Target, the Clostridium flagellar protein FliT: MKLDLERDMENLRDVTCELIDKLQKNDYDALENLMDERQKLLDNLEKLHCTKERYRDAIDQFQVITFQQKLSKIMAEKKHKLREKIDDISRRKSLTKGYNKHIGASIFSKKI

Starting binder, a nanobody: EVQLVESGGGLVQAGGSLRLSCVASGIEVEISFLAWYRQPPGNERDWVATIFGRYTDYADSVKGRFTVSRDNAKNTLYLQMNSLEPEDTATYYCWDWEDDIWGQGTLVTVSS

The site was largely helical. Target residues Cys17, Ile20, Phe67 and Ile74 offered a nonpolar surface, bordered by acidic Glu10, Asp14, Glu18 and Asp21, polar Gln24, and basic Arg13, Lys25 and Lys70. The binder engaged it through all three CDRs and framework Trp47. Numbering is sequential along each chain and follows no antibody scheme. All structures and binding effects here were computed, not measured.

## Mutant 1: R54Y

With R54Y in CDR2, binding was expected to decrease relative to the starting design, which was retained. Arg54 had formed salt bridges with target Glu10 and Asp14, despite lying near target Arg13. Neutral tyrosine cannot form these, but the mutant had no reliable pose, leaving the cause uncertain.

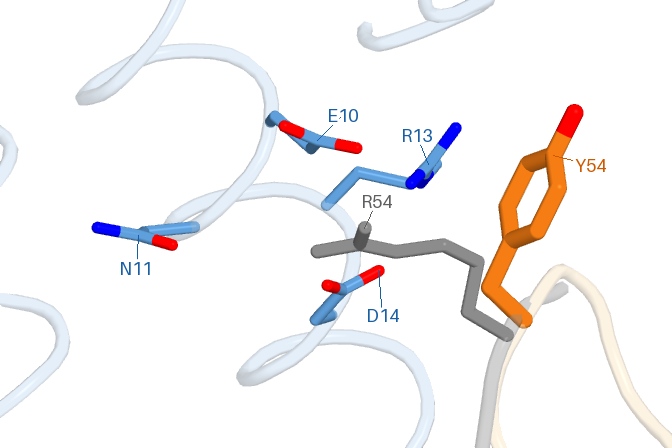
R54Y near target Glu10, Arg13 and Asp14, with the old side chain gray, the new one orange and target residues blue. The close-ups each come from a single predicted structure, whose polar contacts are dashed; the text follows the consensus of the predictions, so the two can differ.

## Mutant 2: F52I

For F52I in CDR2, predicted binding improved greatly, making this the running best. Isoleucine kept phenylalanine's contacts with target Cys17, Ile20 and Phe67 but not Lys70. Binder Ile31 gained target Gln63, while binder Trp97 lost target Ile20. The smaller, branched side chain probably fitted the nonpolar patch better.

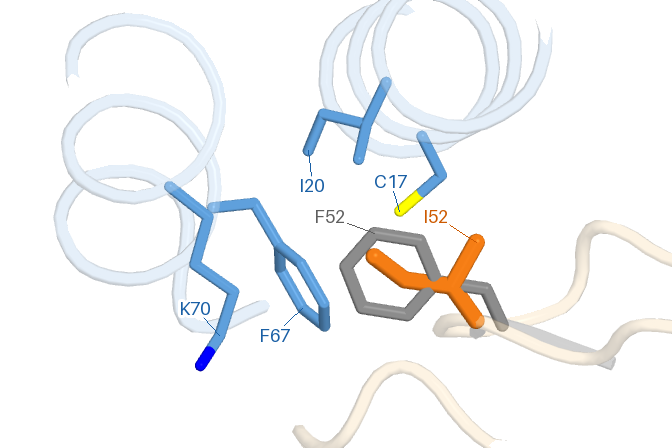
F52I with target Cys17, Ile20, Phe67 and Lys70.

## Mutant 3: F33Q and R54L

The F33Q/R54L mutant was modelled as binding far less tightly than the running best and was dropped. Phe33 in CDR1 had rested against target Ile20, Asp21 and Gln24, and Arg54 had paired with target Glu10. No dependable pose emerged, and losing the ring could not be separated from losing the charge.

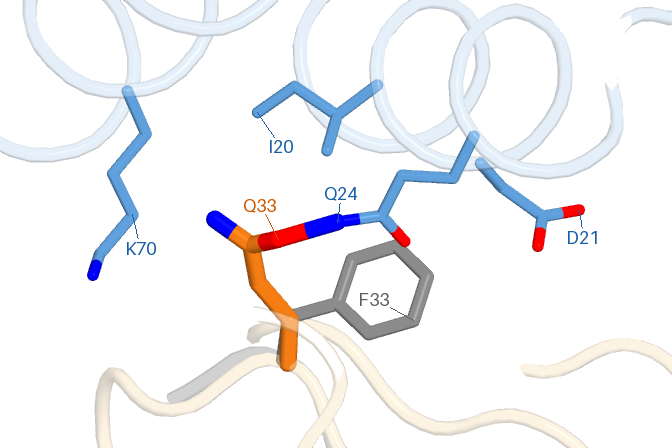
F33Q with target Ile20, Asp21, Gln24 and Lys70.

## Mutant 4: T50Y

The model suggested that T50Y in CDR2 left affinity much lower, so it was rejected. Thr50 had only grazed target Asp21 and Lys25. The mutant could not be placed with confidence; a large ring may not fit there.

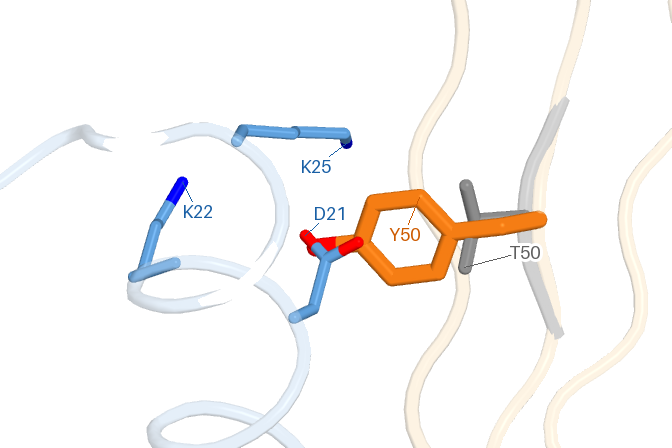
T50Y laid onto the earlier design's pose, near target Asp21, Lys22 and Lys25.

## Mutant 5: G53L and W95T

All told, the G53L/W95T mutant was predicted to bind far more weakly and was discarded. Gly53 in CDR2 had just brushed target Cys17 and Phe67, while Trp95 in CDR3 had lain against target Gln24. The pose was unresolved, and either added bulk or the missing indole could have been responsible.

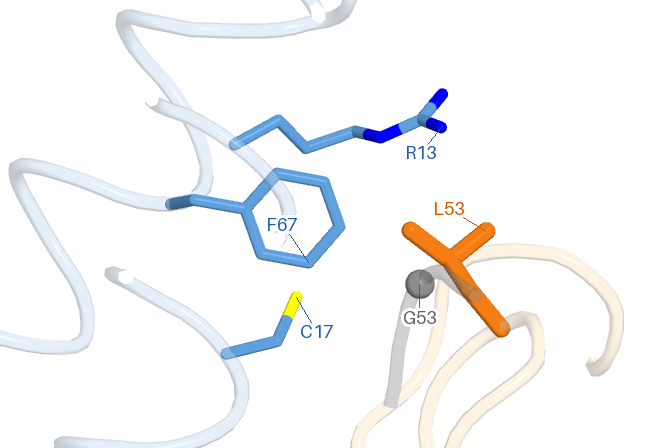
G53L with target Arg13, Cys17 and Phe67.

## Mutant 6: I52W

When I52W was introduced, computed binding weakened sharply, so isoleucine stayed. No credible pose replaced its packing against target Cys17, Ile20 and Phe67. Like the earlier phenylalanine, tryptophan was probably too bulky for this patch.

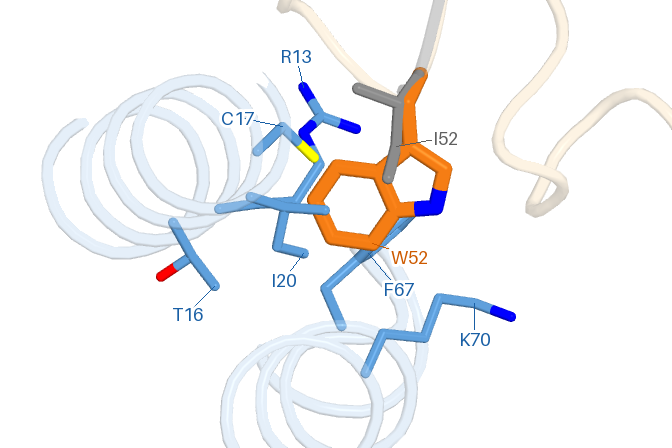
I52W laid onto the earlier design's pose, near target Cys17, Ile20, Phe67 and Lys70.

## Mutant 7: Y55K

With Y55K in CDR2, binding was expected to fall steeply, and the mutation was dropped. Tyr55 had contacted target Cys17, Glu18 and Asp21, hydrogen-bonding to the last. Lysine retained only packing against Asp21 and brought its positive charge near target Lys22. Binder Trp95 and Trp97 also lost target Gln24. Repulsion and lost ring contacts plausibly outweighed any attraction to the nearby acids.

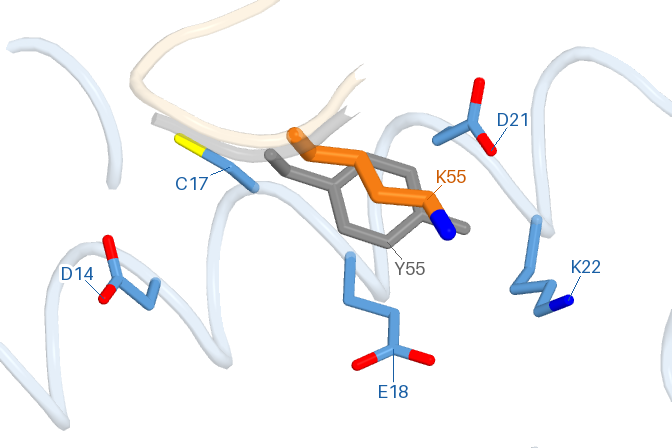
Y55K with target Cys17, Glu18, Asp21 and Lys22.

## Mutant 8: I52M and D57W

For I52M with D57W, both in CDR2, predicted binding deteriorated severely, and neither was kept. The pair replaced the branched side chain on the nonpolar patch with a flexible one and removed Asp57's salt bridge to target Lys25. Without a trustworthy pose or separate mutants, neither could be blamed alone.

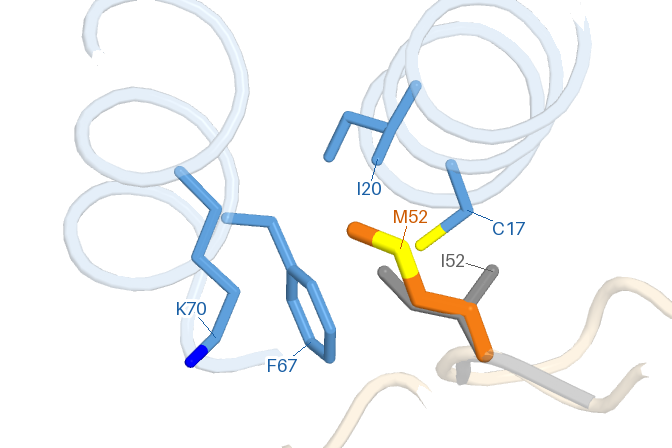
I52M laid onto the earlier design's pose, near target Cys17, Ile20 and Phe67.

## Mutant 9: V29L and F33Y

The V29L/F33Y mutant was modelled as binding more tightly and became the running best. In CDR1, Tyr33 preserved the ring's packing against target Ile20, Asp21 and Gln24 and added a hydrogen bond to Asp21. Binder Ile31 traded target Gln63 for side-chain packing with Lys70. The hydroxyl offered a plausible explanation, since position 29 made no lasting target contact before or after, but neither mutation was isolated.

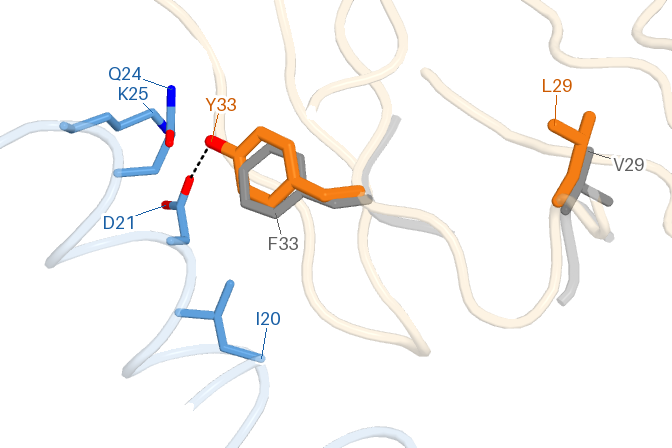
F33Y and V29L, shown with target Ile20, Asp21, Gln24 and Lys25.

## Mutant 10: Y33F and I52F

The model suggested that Y33F with I52F left affinity much lower, and both reversions were rejected. Phe33 lost the hydrogen bond to target Asp21. Phe52 again reached target Lys70, against which binder Ile31 stopped packing. Binder Asp57 gained a salt bridge to target Lys22, evidently too little to compensate. The result agreed with the earlier preference for Ile52.

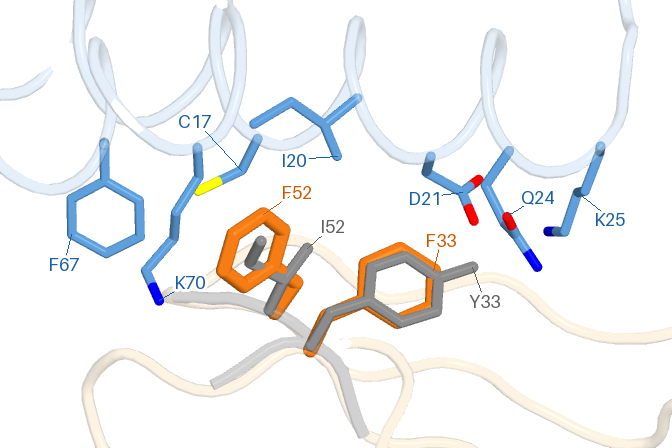
Y33F and I52F with target Cys17, Ile20, Asp21, Gln24, Phe67 and Lys70.

## Mutant 11: G53Y

Overall, the G53Y mutant was predicted to bind far more weakly, so glycine remained. Tyrosine packed against target Arg13 and Phe67, where glycine had made only glancing contact, and binder Trp97 and Glu98 reached target Lys73. These added contacts did not explain the decline; the ring may have strained CDR2.

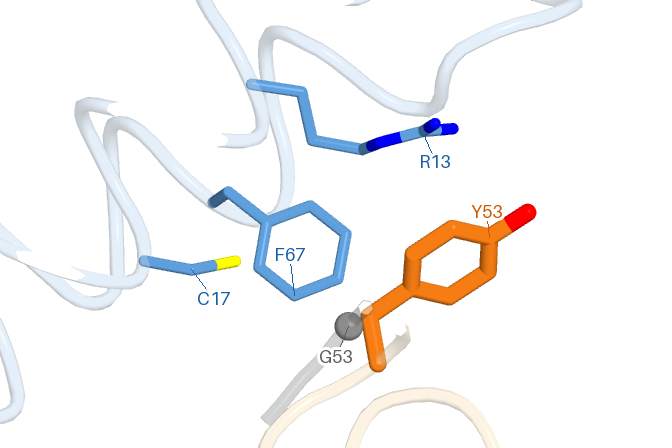
G53Y with target Arg13, Cys17 and Phe67.

## Mutant 12: G53F

When G53F was introduced, computed binding weakened, though less than with tyrosine, and it too was discarded. The same contacts with target Arg13, Phe67 and Lys73 appeared, while binder Ile31 lost its packing against target Lys70. The ring itself thus seemed unfavorable, with or without a hydroxyl.

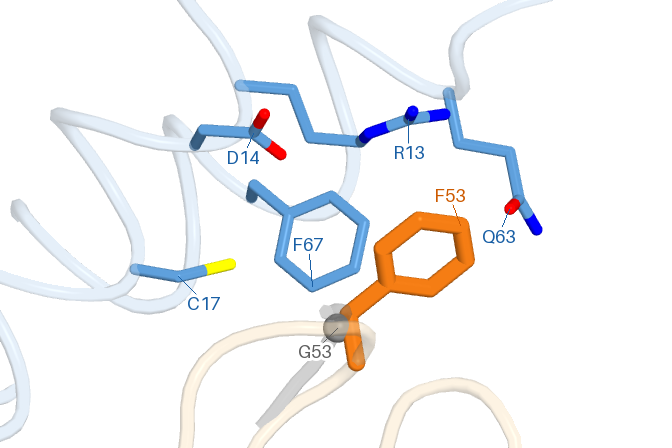
G53F with target Arg13, Cys17, Gln63 and Phe67.

## Mutant 13: T50N, G53A, Y55H and E98D

With T50N, G53A, Y55H and E98D combined, binding was expected to increase, and all were carried forward. Asn50 hydrogen-bonded to target Asp21 and Lys25, which threonine had scarcely reached. Ala53 contacted target Arg13 and Phe67 without a ring's bulk. His55 preserved tyrosine's packing on target Glu18 and hydrogen bond to Asp21, and Asp98 in CDR3 kept the salt bridge to target Lys70. Binder Ile31 shifted its packing from target Lys70 to Gln63, and binder Trp97 from Gln24 to Lys70. No individual mutation could be credited.

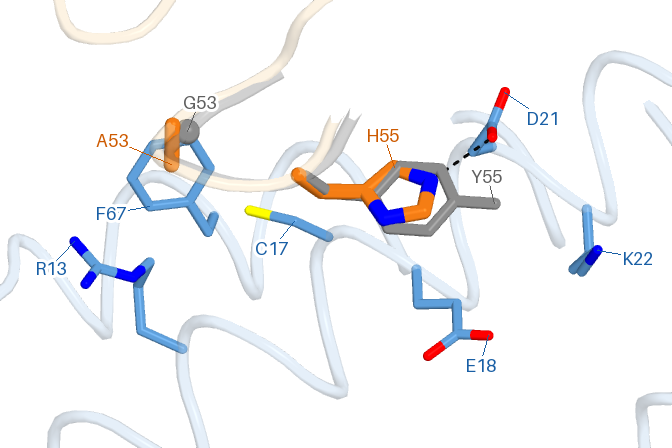
Y55H and G53A with target Arg13, Glu18, Asp21 and Phe67.

## Mutant 14: N50T and R54S

For N50T with R54S, predicted binding stayed about level, and the running best stood. Thr50 gave up the hydrogen bonds to target Asp21 and Lys25. Ser54 exchanged salt bridges with target Glu10 and Asp14 for a hydrogen bond to Asp14, but removed a positive charge near target Lys2 and Arg13. These effects may have offset each other. Neither Asn50 nor Arg54 appeared essential, so R54Y may have suffered from ring bulk more than lost charge.

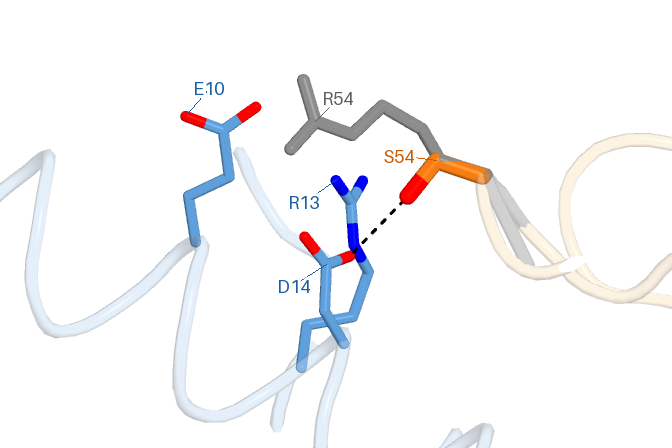
R54S with target Glu10, Arg13 and Asp14.

## Mutant 15: D98N

The D98N mutant was modelled as binding less tightly and was not kept. The salt bridge to target Lys70 became a hydrogen bond, and a backbone hydrogen bond to target Lys73 appeared. Because asparagine and aspartate are similar in size, the decline pointed to the value of the negative charge.

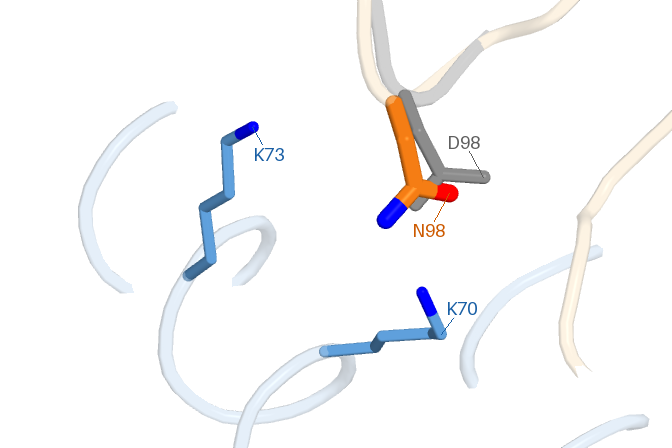
D98N with target Lys70 and Lys73.

## Mutant 16: W95A and D98K

The model suggested that W95A with D98K left affinity far lower, and both were rejected. Alanine removed the indole that had contacted target Gln24, and lysine put a positive charge where aspartate had paired with target Lys70. Either could have contributed, but no convincing pose was obtained.

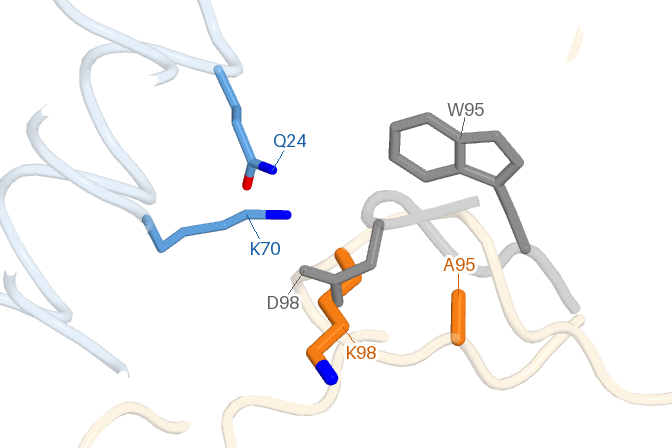
D98K and W95A with target Gln24 and Lys70.

## Overall best design

Mutant 13 was the best overall, with a confidently modelled interface and far stronger predicted binding than the start. It carried V29L, F33Y, T50N, F52I, G53A, Y55H and E98D.

Final sequence: EVQLVESGGGLVQAGGSLRLSCVASGIELEISYLAWYRQPPGNERDWVANIIARHTDYADSVKGRFTVSRDNAKNTLYLQMNSLEPEDTATYYCWDWDDDIWGQGTLVTVSS

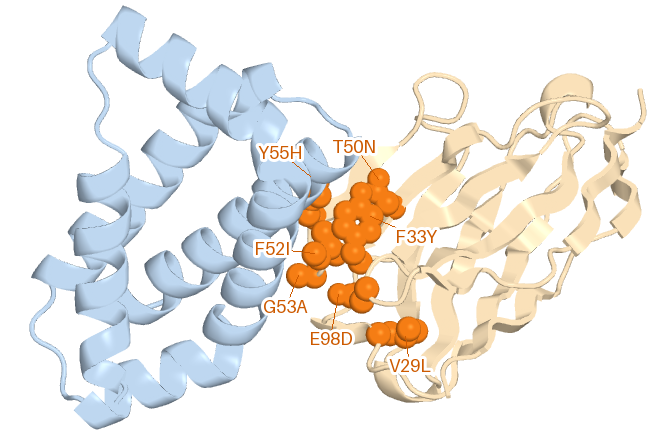
The final complex, with the target pale blue, the binder pale orange and side chains that differ from the start as orange spheres.

## What the target wanted

The predictions favored a compact, branched hydrophobe at binder position 52, against target Cys17, Ile20 and Phe67, and a small residue at 53. Around target Asp21 they favored neutral hydrogen-bonding side chains: tyrosine at 33, tyrosine or histidine at 55, and possibly asparagine at 50, although these gains arose only in combinations. An acid at 98 suited target Lys70, while 54 accepted arginine or, alongside Thr50, serine.

Binder Ile31, Trp47, Asp57, Trp95 and Trp97 completed the interface, meeting target Phe67, Lys25, Gln24 and Ile74 among others, but none was varied alone. The predictions argued against large aromatic rings at 50, 52, 53 and 54, lysine at 55, and removing the negative charge at 98.